Reading a minibinder interface on a Brevundimonas Tudor domain-containing protein

An arginine near the target's C-terminal end stood out as the only positively charged residue in a site made largely of small and hydrophobic side chains. The target was a Tudor domain-containing protein from an unclassified Brevundimonas, possibly just one domain of it, and the binder was a 64-residue minibinder. All structures and outcomes here came from computer prediction, and none from a laboratory measurement.

Target sequence: MKIILALAAALTLGACATSQSGSAAPGALTWAAPDGAWVLAEWKDGAYYPGVLKRAGVGRYAVRFDDGTEAMVRPDQIRPYDWQPGARIACQVVEGRMDPVTVATLGPGTTDLGVIDDAGVAYTTTTGRCRAL

Starting binder sequence: QQQQQRRVELEGYTFDYYYDPDGRLVIVFNAPLEELKRKLGGGDAKALSEFFKKIQKEIKKQQQ

Folding the sequences together gives this model.
Amino acid sequence: MKIILALAAALTLGACATSQSGSAAPGALTWAAPDGAWVLAEWKDGAYYPGVLKRAGVGRYAVRFDDGTEAMVRPDQIRPYDWQPGARIACQVVEGRMDPVTVATLGPGTTDLGVIDDAGVAYTTTTGRCRAL
Amino acid sequence: QQQQQRRVELEGYTFDYYYDPDGRLVIVFNAPLEELKRKLGGGDAKALSEFFKKIQKEIKKQQQ
């Protein structure tokens, strides 16, 4: 099981000029997600990857990806984890290429997936080799 | 194993399978993709899941 997200240390843009929104209750998720829940988190490439939510204080969230790396995320960078049979996701075929697939099975391990591509080829893989479409 | 592609039959269809260099089980349907989709209720999630599990079970039997 090789690392796909070893680069998740992209915390700390340190933008001192961060604007504060005064209209909504920023820093809180708009949906219920308990500590330890699976989520989809936005990476710097704009795509969403699976990980485990960790609440890090008031309005502060982190996600631990499959390689164990944690990254701080904003509430608007977190979406519900919805990878169930029938879901459309993208999974690695070879290094550097991800193709769309349909989730067919989950398990037996927490990160194990069975998927089927658009050409009818099915294969086993892991969540860490996939991302949201 | 990788050196020899193996075959299973299920519900009147044949599937070839092998393990890739990363150890992933790869299953190839030996009929047109549209026919597979039609049999699986046009991609219905339960049908897909049940079919995948059946194929894996048949593969496991063959490897006993």
């Amino acid at each position: 099981m090789k690392i796909i997200l070893a680069l998740a240390a992209a915390l700390t843009l340190g933008a001192c000029a961060t604007s504060q929104s005064g209209s909504a209750a920023p820093g809180a998720l708009t949906w219920a997600a308990p500590d330890g829940a699976w989520v989809l988190a936005e990476w710097k490439d704009g795509a969403y990857y699976p990980g485990v939510l960790k609440r890090a204080g008031v309005g502060r969230y982190a996600v631990r990806f499959d390689d164990g790396t944690e990254a701080m995320v904003r509430p608007d960078q977190i979406r519900p984890y919805d990878w169930q049979p029938g879901a459309r996701i993208a999974c690695q075929v070879v290094e550097g290429r991800m193709d769309p697939v349909t989730v067919a099975t989950l398990g037996p391990g927490t990160t194990d997936l069975g998927v089927i591509d658009d050409a009818g080829v099915a294969y086993t893989t892991t969540t860490g080799r996939c991302r949201a479409l | 194993q990788q050196q020899q592609q193996r075959r299973v039959e299920l519900e009147g269809y044949t599937f070839d399978y092998y393990y890739d260099p990363d150890g992933r089980l790869v299953i190839v349907f030996n009929a047109p993709l549209e026919e597979l989709k039609r049999k699986l209720g046009g991609g219905d999630a339960k049908a897909l899941s049940e079919f995948f599990k059946k194929i894996q079970k048949e593969i496991k039997k063959q490897q006993q």

In the starting model, the binder's third strand paired with a target strand through backbone hydrogen bonds, Leu25 to target Thr124 and Ile27 to target Ala122. Just before that strand, binder Asp22 met the arginine, Arg129. The first helix reached the target's Asp118 loop, and the second lay across target Pro85, Ala104, Thr105 and Ile116. Each mutant below carried one change to the binder and was compared with the parent sequence, meaning the best design up to that point.

1. R24E ranked lower than the parent sequence. Binder Arg24, on the third strand, had hydrogen-bonded to the backbone of target Gln92 and Val93 and rested on Thr124 and Thr125. Glutamate touched and hydrogen-bonded to Thr124, but it could not donate hydrogen bonds to backbone carbonyls. That loss probably outweighed both the removal of a positive charge beside target Arg129 and new backbone bonds to target Gly120 and Asp118 elsewhere.

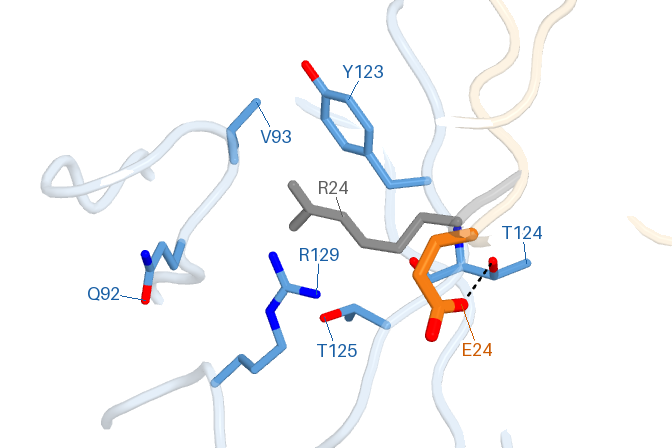
R24E with target Gln92, Val93, Tyr123, Thr124, Thr125 and Arg129; in the close-ups the old side chain is gray, the new one orange and the target's residues blue. Throughout, dashed lines are the polar contacts of just the one model drawn; the text counts only contacts that most of the models share.

2. L33M left the ranking about where it was, and the parent sequence was kept. In the binder's first helix, Leu33 had leaned on target Asp118 and Ala119, whereas methionine leaned on Gly120. One flexible hydrophobic side chain seemed to serve about as well as another against this loop.

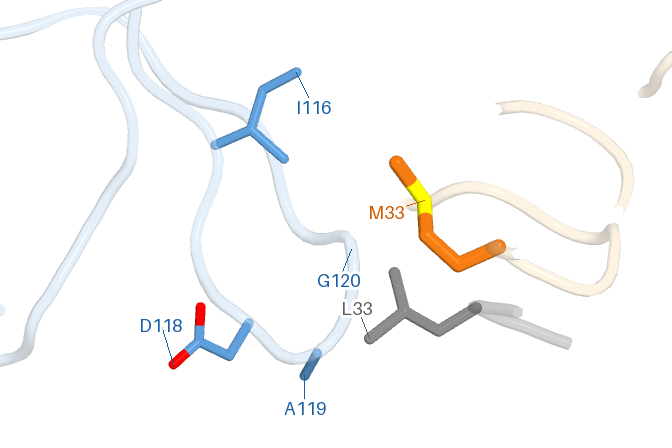
L33M beside target Ile116, Asp118, Ala119 and Gly120.

3. K53E ranked higher and became the parent sequence. Lysine and glutamate both lay against target Thr105 from the binder's second helix, so the local contact did not explain the gain. Farther away, binder Phe29 acquired a backbone hydrogen bond to target Gly120, extending the strand pairing. The charge reversal may have helped the binder settle as a whole, although the same bond had appeared in the lower-ranked R24E.

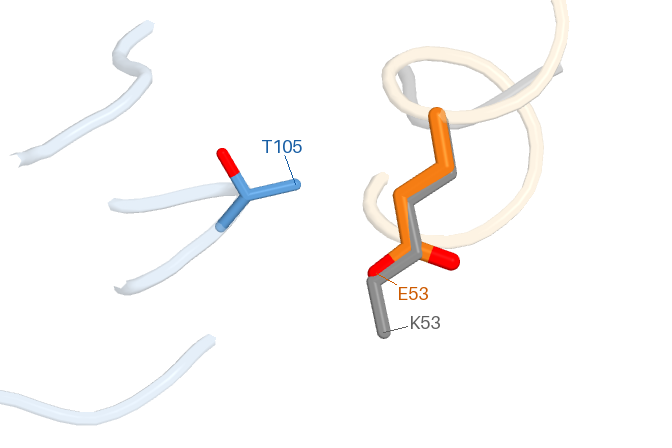
K53E next to target Thr105.

4. With V26A, the design ranked far lower. Valine, in the middle of the binder's pairing strand, had rested against target Tyr123, but the alanine mutant could not be placed reliably on the target. Alanine offers less hydrophobic surface and favors strands less than the beta-branched valine does, and either could have mattered.

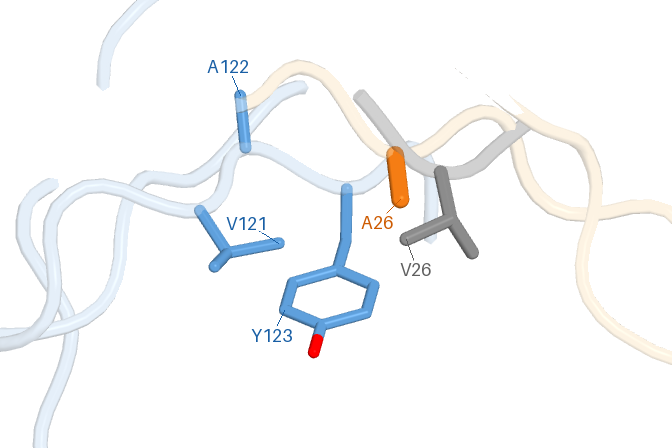
V26A with target Val121, Ala122 and Tyr123.

5. S49A ranked lower. From the binder's second helix, Ser49 had touched target Pro85 and hydrogen-bonded to the backbone of Ala104. Alanine lacked the hydroxyl and only grazed those residues and Thr105. Binder Leu48 picked up a contact with target Ile116, which apparently did not make up for the missing polar anchor.

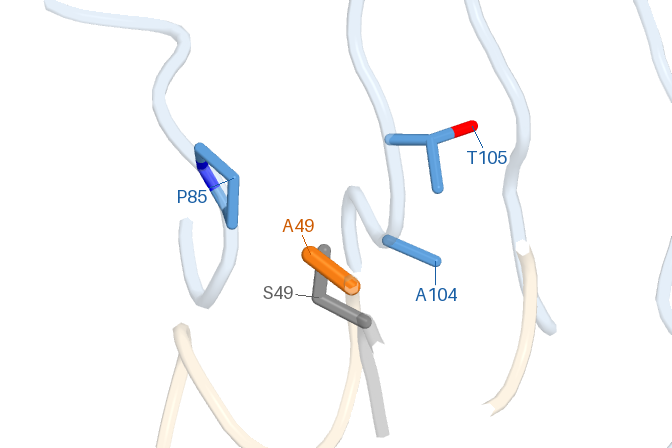
S49A among target Pro85, Ala104 and Thr105.

6. R24K fell far lower in the ranking, with no dependable binding arrangement predicted. Lysine kept the charge of binder Arg24 but lacked its flat guanidinium group, which can donate hydrogen bonds in several directions. Bridging the backbone of target Gln92 and Val93 therefore seemed to call for arginine's shape as well as a donor.

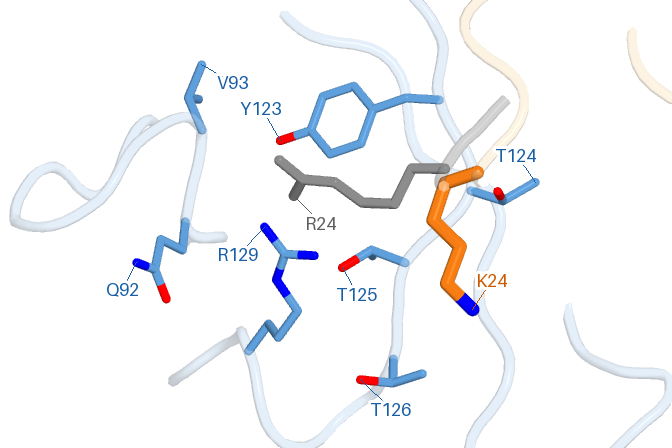
R24K with target Gln92, Val93, Tyr123, Thr124, Thr125, Thr126 and Arg129.

7. I27Y ranked far lower. Binder Ile27 had paired with target Ala122 through its backbone, a bond that tyrosine could in principle also make. Yet the mutant found no well-defined position on the target. The larger ring may have crowded the interface or disturbed the binder's own packing.

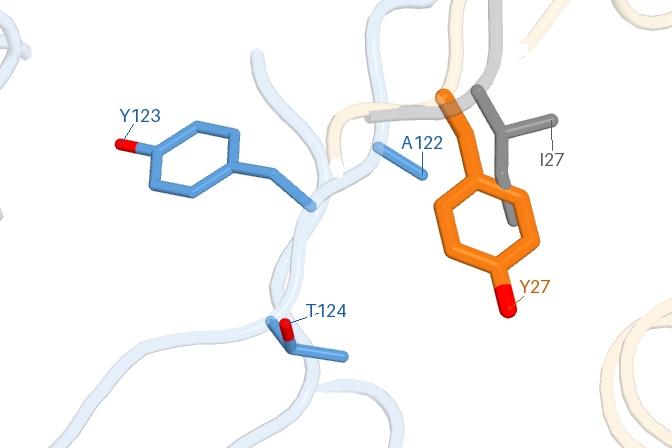
I27Y laid onto the earlier design's pose, with target Ala122, Tyr123 and Thr124.

8. For R24Y the result was a far lower rank and an uncertain model of the complex. Tyrosine might have covered target Thr124 and Thr125, as binder Arg24 had. Its rigid ring and single hydroxyl, however, were probably a poor substitute for arginine's reach to the backbone of target Gln92 and Val93.

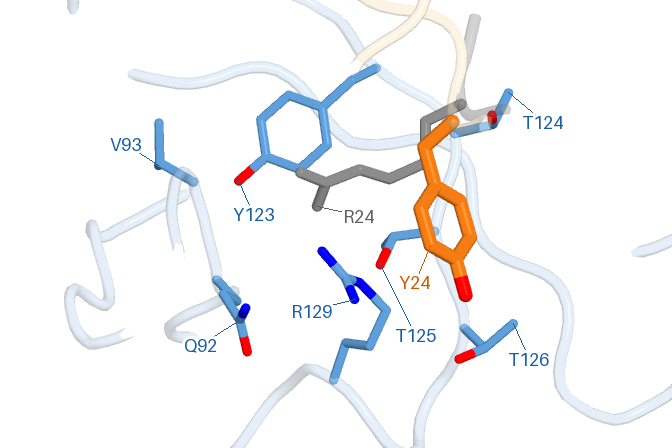
R24Y with target Gln92, Val93, Tyr123, Thr124, Thr125, Thr126 and Arg129.

9. V26W ranked far lower. The contact between binder Val26 and target Tyr123 gave way to a model with no settled placement. Since alanine had also fared badly here, the position seemed sensitive to size in both directions, with tryptophan perhaps too bulky to let the strands meet.

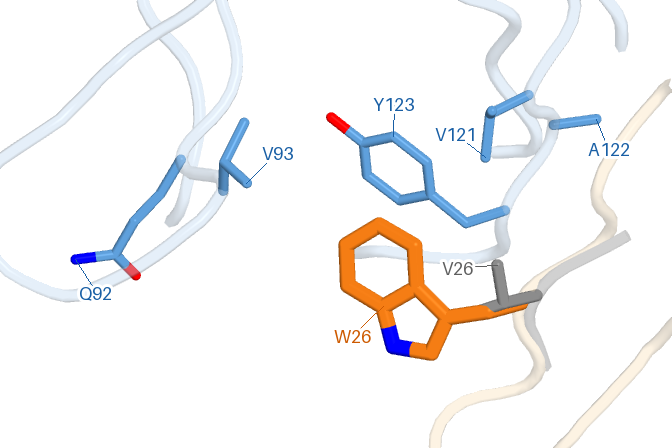
V26W laid onto the earlier design's pose, with target Gln92, Val93, Val121, Ala122 and Tyr123.

10. L33F came out lower than the parent sequence. In that parent, binder Leu33 touched target Ile116, Asp117 and Asp118 and shared a backbone hydrogen bond with Asp118. Phenylalanine still touched Ile116 and Asp118 and reached Gly120, but it gave up Asp117 and the hydrogen bond. Losing that bond was a plausible cause of the drop.

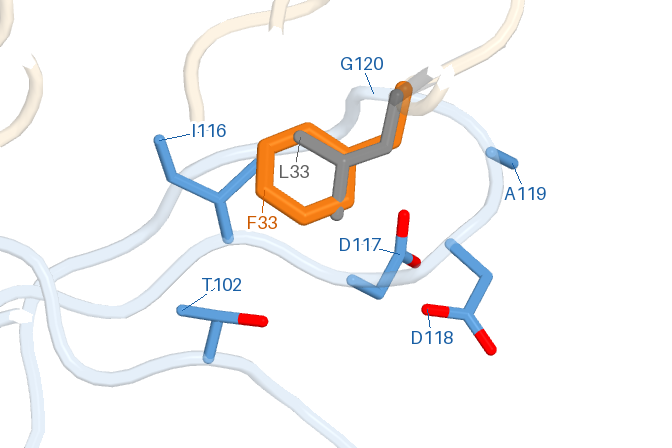
L33F with target Thr102, Ile116, Asp117, Asp118, Ala119 and Gly120.

11. D22G ranked far lower. Asp22, in the binder loop leading into the pairing strand, had formed a salt bridge with target Arg129, while glycine made no lasting contact with the target. The change removed a complementary charge and probably loosened the loop too, and this mutant could not separate the two effects.

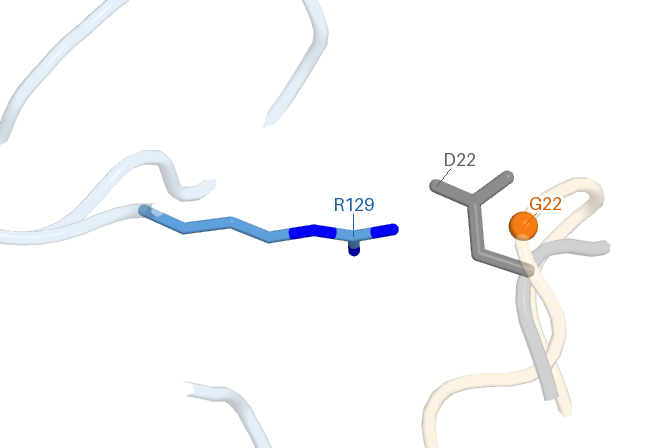
D22G near target Arg129.

12. V26Y ranked lower. Like valine, the binder's new tyrosine lay against target Tyr123. Binder Val28 gained a contact with target Val121, while binder Leu33 lost its packing against target Asp118. The ring was thus accommodated better than tryptophan had been, but seemingly at the cost of shifting the neighboring interface.

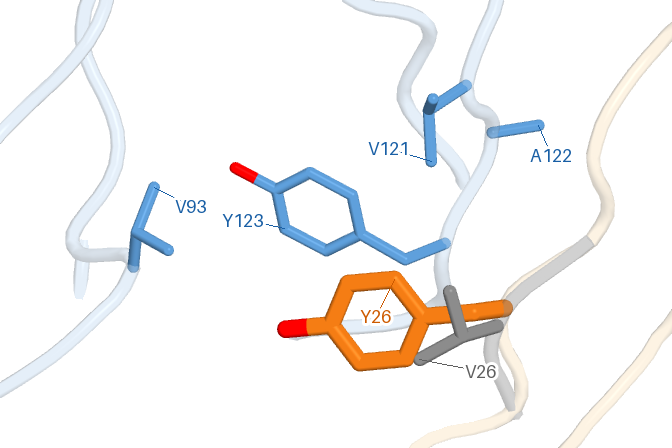
V26Y with target Val93, Val121, Ala122 and Tyr123.

13. R24E, now made in the parent sequence carrying Glu53, ranked far lower. Binder Arg24 had again been bonded to the backbone of target Gln92 and Val93, and this time the glutamate mutant could not be positioned with any certainty. The same change had cost less in the starting design, a reminder that the size of an effect can depend on the rest of the sequence.

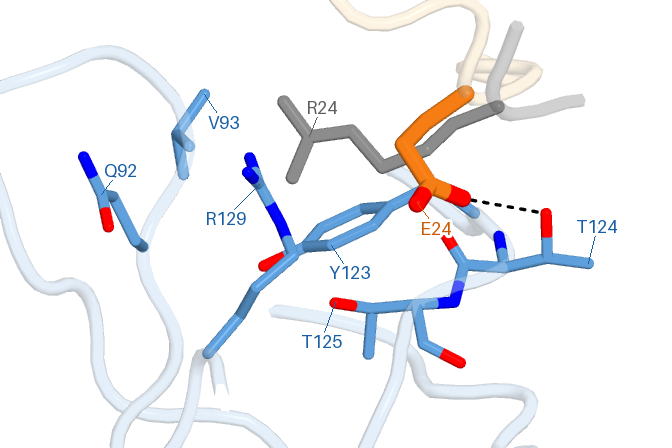
R24E with target Gln92, Val93, Tyr123, Thr124, Thr125 and Arg129.

14. L33W ranked about level with the parent sequence and was not carried forward. Tryptophan spread over target Ile116, Asp118, Ala119 and Gly120 and, unlike phenylalanine, had a hydrogen bond to the backbone of Asp118. Meanwhile binder Phe29 lost its bond to target Gly120, and binder Glu53 left target Thr105. Gains and losses may have cancelled, and bulk alone evidently did not explain the drop with phenylalanine.

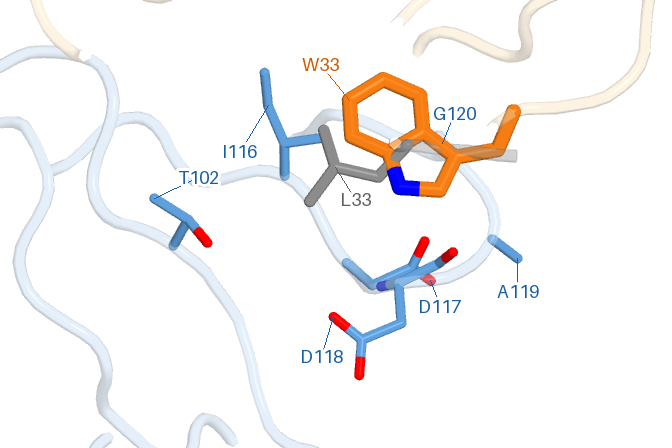
L33W with target Thr102, Ile116, Asp117, Asp118, Ala119 and Gly120.

15. E53Y ranked lower. Tyrosine kept the binder's contact with target Thr105 and added a hydrogen bond to the backbone of Leu106. Binder Gln56 also bonded to target Thr105 and binder Arg24 touched target Tyr123, though binder Ala45 came away from target Pro85. These mostly added contacts did not explain the result. Since glutamate had outranked both lysine and tyrosine, its negative charge may have been the useful feature.

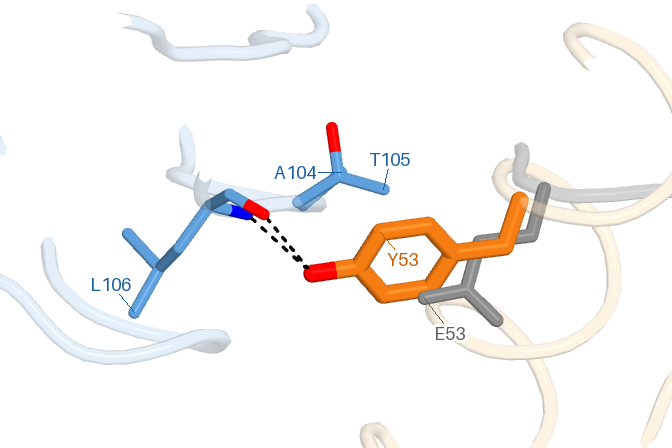
E53Y with target Ala104, Thr105 and Leu106.

16. L36D sent the design far lower, leaving no trustworthy model of the complex. Leu36, in the binder's first helix, had only brushed target Ile116, so little direct contact was at stake. More likely the leucine supported the binder's hydrophobic core, where a short, charged aspartate would be costly to bury and would also suit the helix poorly.

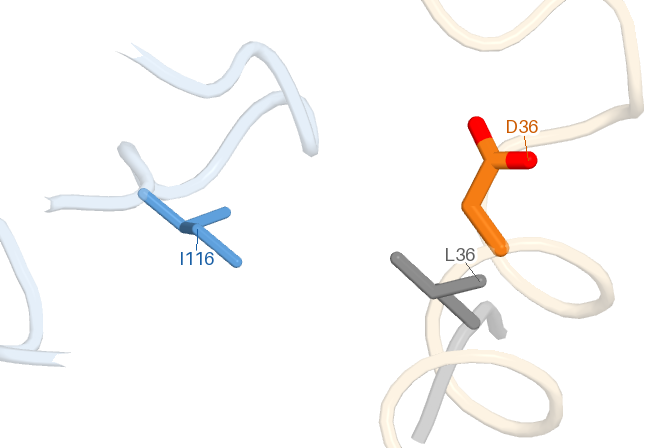
L36D near target Ile116.

17. A31E ranked far higher and became the parent sequence. The position lay in the binder loop between the pairing strand and the first helix, and both alanine and glutamate made only glancing contact with target Ala119 and Gly120. The contact gained was a distant one, between binder Arg24 and target Tyr123, and it had also appeared in the lower-ranked E53Y. The contacts therefore did not account for so large a gain, which may have come from the loop's conformation or the binder's overall charge.

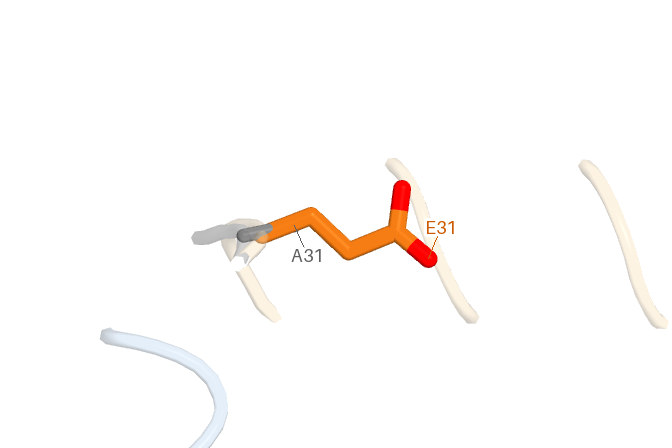
A31E, with no target residue close enough to be drawn.

18. V28F made no real difference to the rank, so the parent sequence stayed. On the binder's pairing strand, Val28 had hardly reached target Gly120, whereas phenylalanine settled against Val121. Binder Phe29 gained a contact with target Ala122, but binder Arg24 lost its contact with target Tyr123. The ring appeared to fit without offering a net benefit.

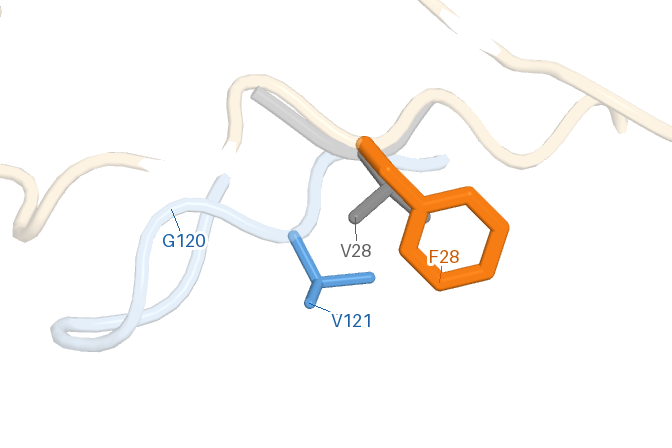
V28F with target Gly120 and Val121.

The best design overall was the one from mutant 17, which combined K53E and A31E. It ranked far higher than the starting design, and its interface was predicted with confidence.

Final binder sequence: QQQQQRRVELEGYTFDYYYDPDGRLVIVFNEPLEELKRKLGGGDAKALSEFFEKIQKEIKKQQQ

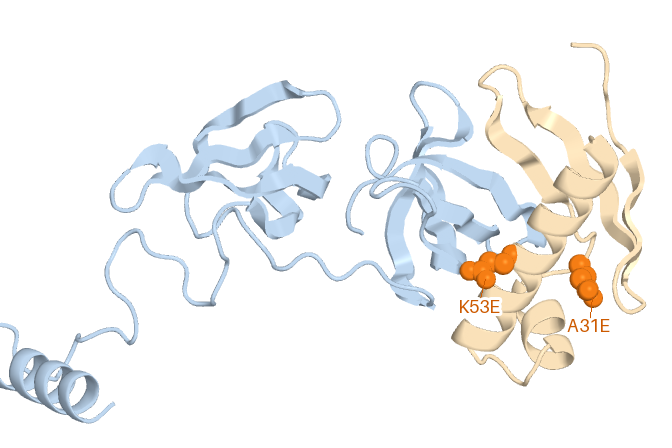
The whole final complex, with the target pale blue, the binder pale orange and the side chains that differ from the start as orange spheres.

The predictions favored a binder that paired with the target's strand, using the backbone of Leu25, Ile27 and Phe29 against target Thr124, Ala122 and Gly120. At one end, they favored binder Asp22 opposite target Arg129, and arginine at position 24 to reach the backbone of target Gln92 and Val93, despite the like charge nearby. Within the strand, the beta-branched Val26 and Ile27 were preferred over every replacement tried. At the other end, binder position 33 accepted leucine, methionine or tryptophan against the target's Asp118 loop.

On the second helix, the models favored the small hydroxyl of Ser49 for the backbone of target Ala104. Binder Phe52 covered target Ala104, Thr105, Gly114 and Ala122, although it was never varied. Glutamate was preferred at binder positions 31 and 53, for reasons the contacts left open. The changes to avoid, by these predictions, were replacing Arg24 even with lysine, removing the Asp22 carboxylate or the Ser49 hydroxyl, shrinking Val26, placing aromatic rings at positions 26 or 27, using phenylalanine at 33 or tyrosine at 53, and putting aspartate in place of the hydrophobic Leu36.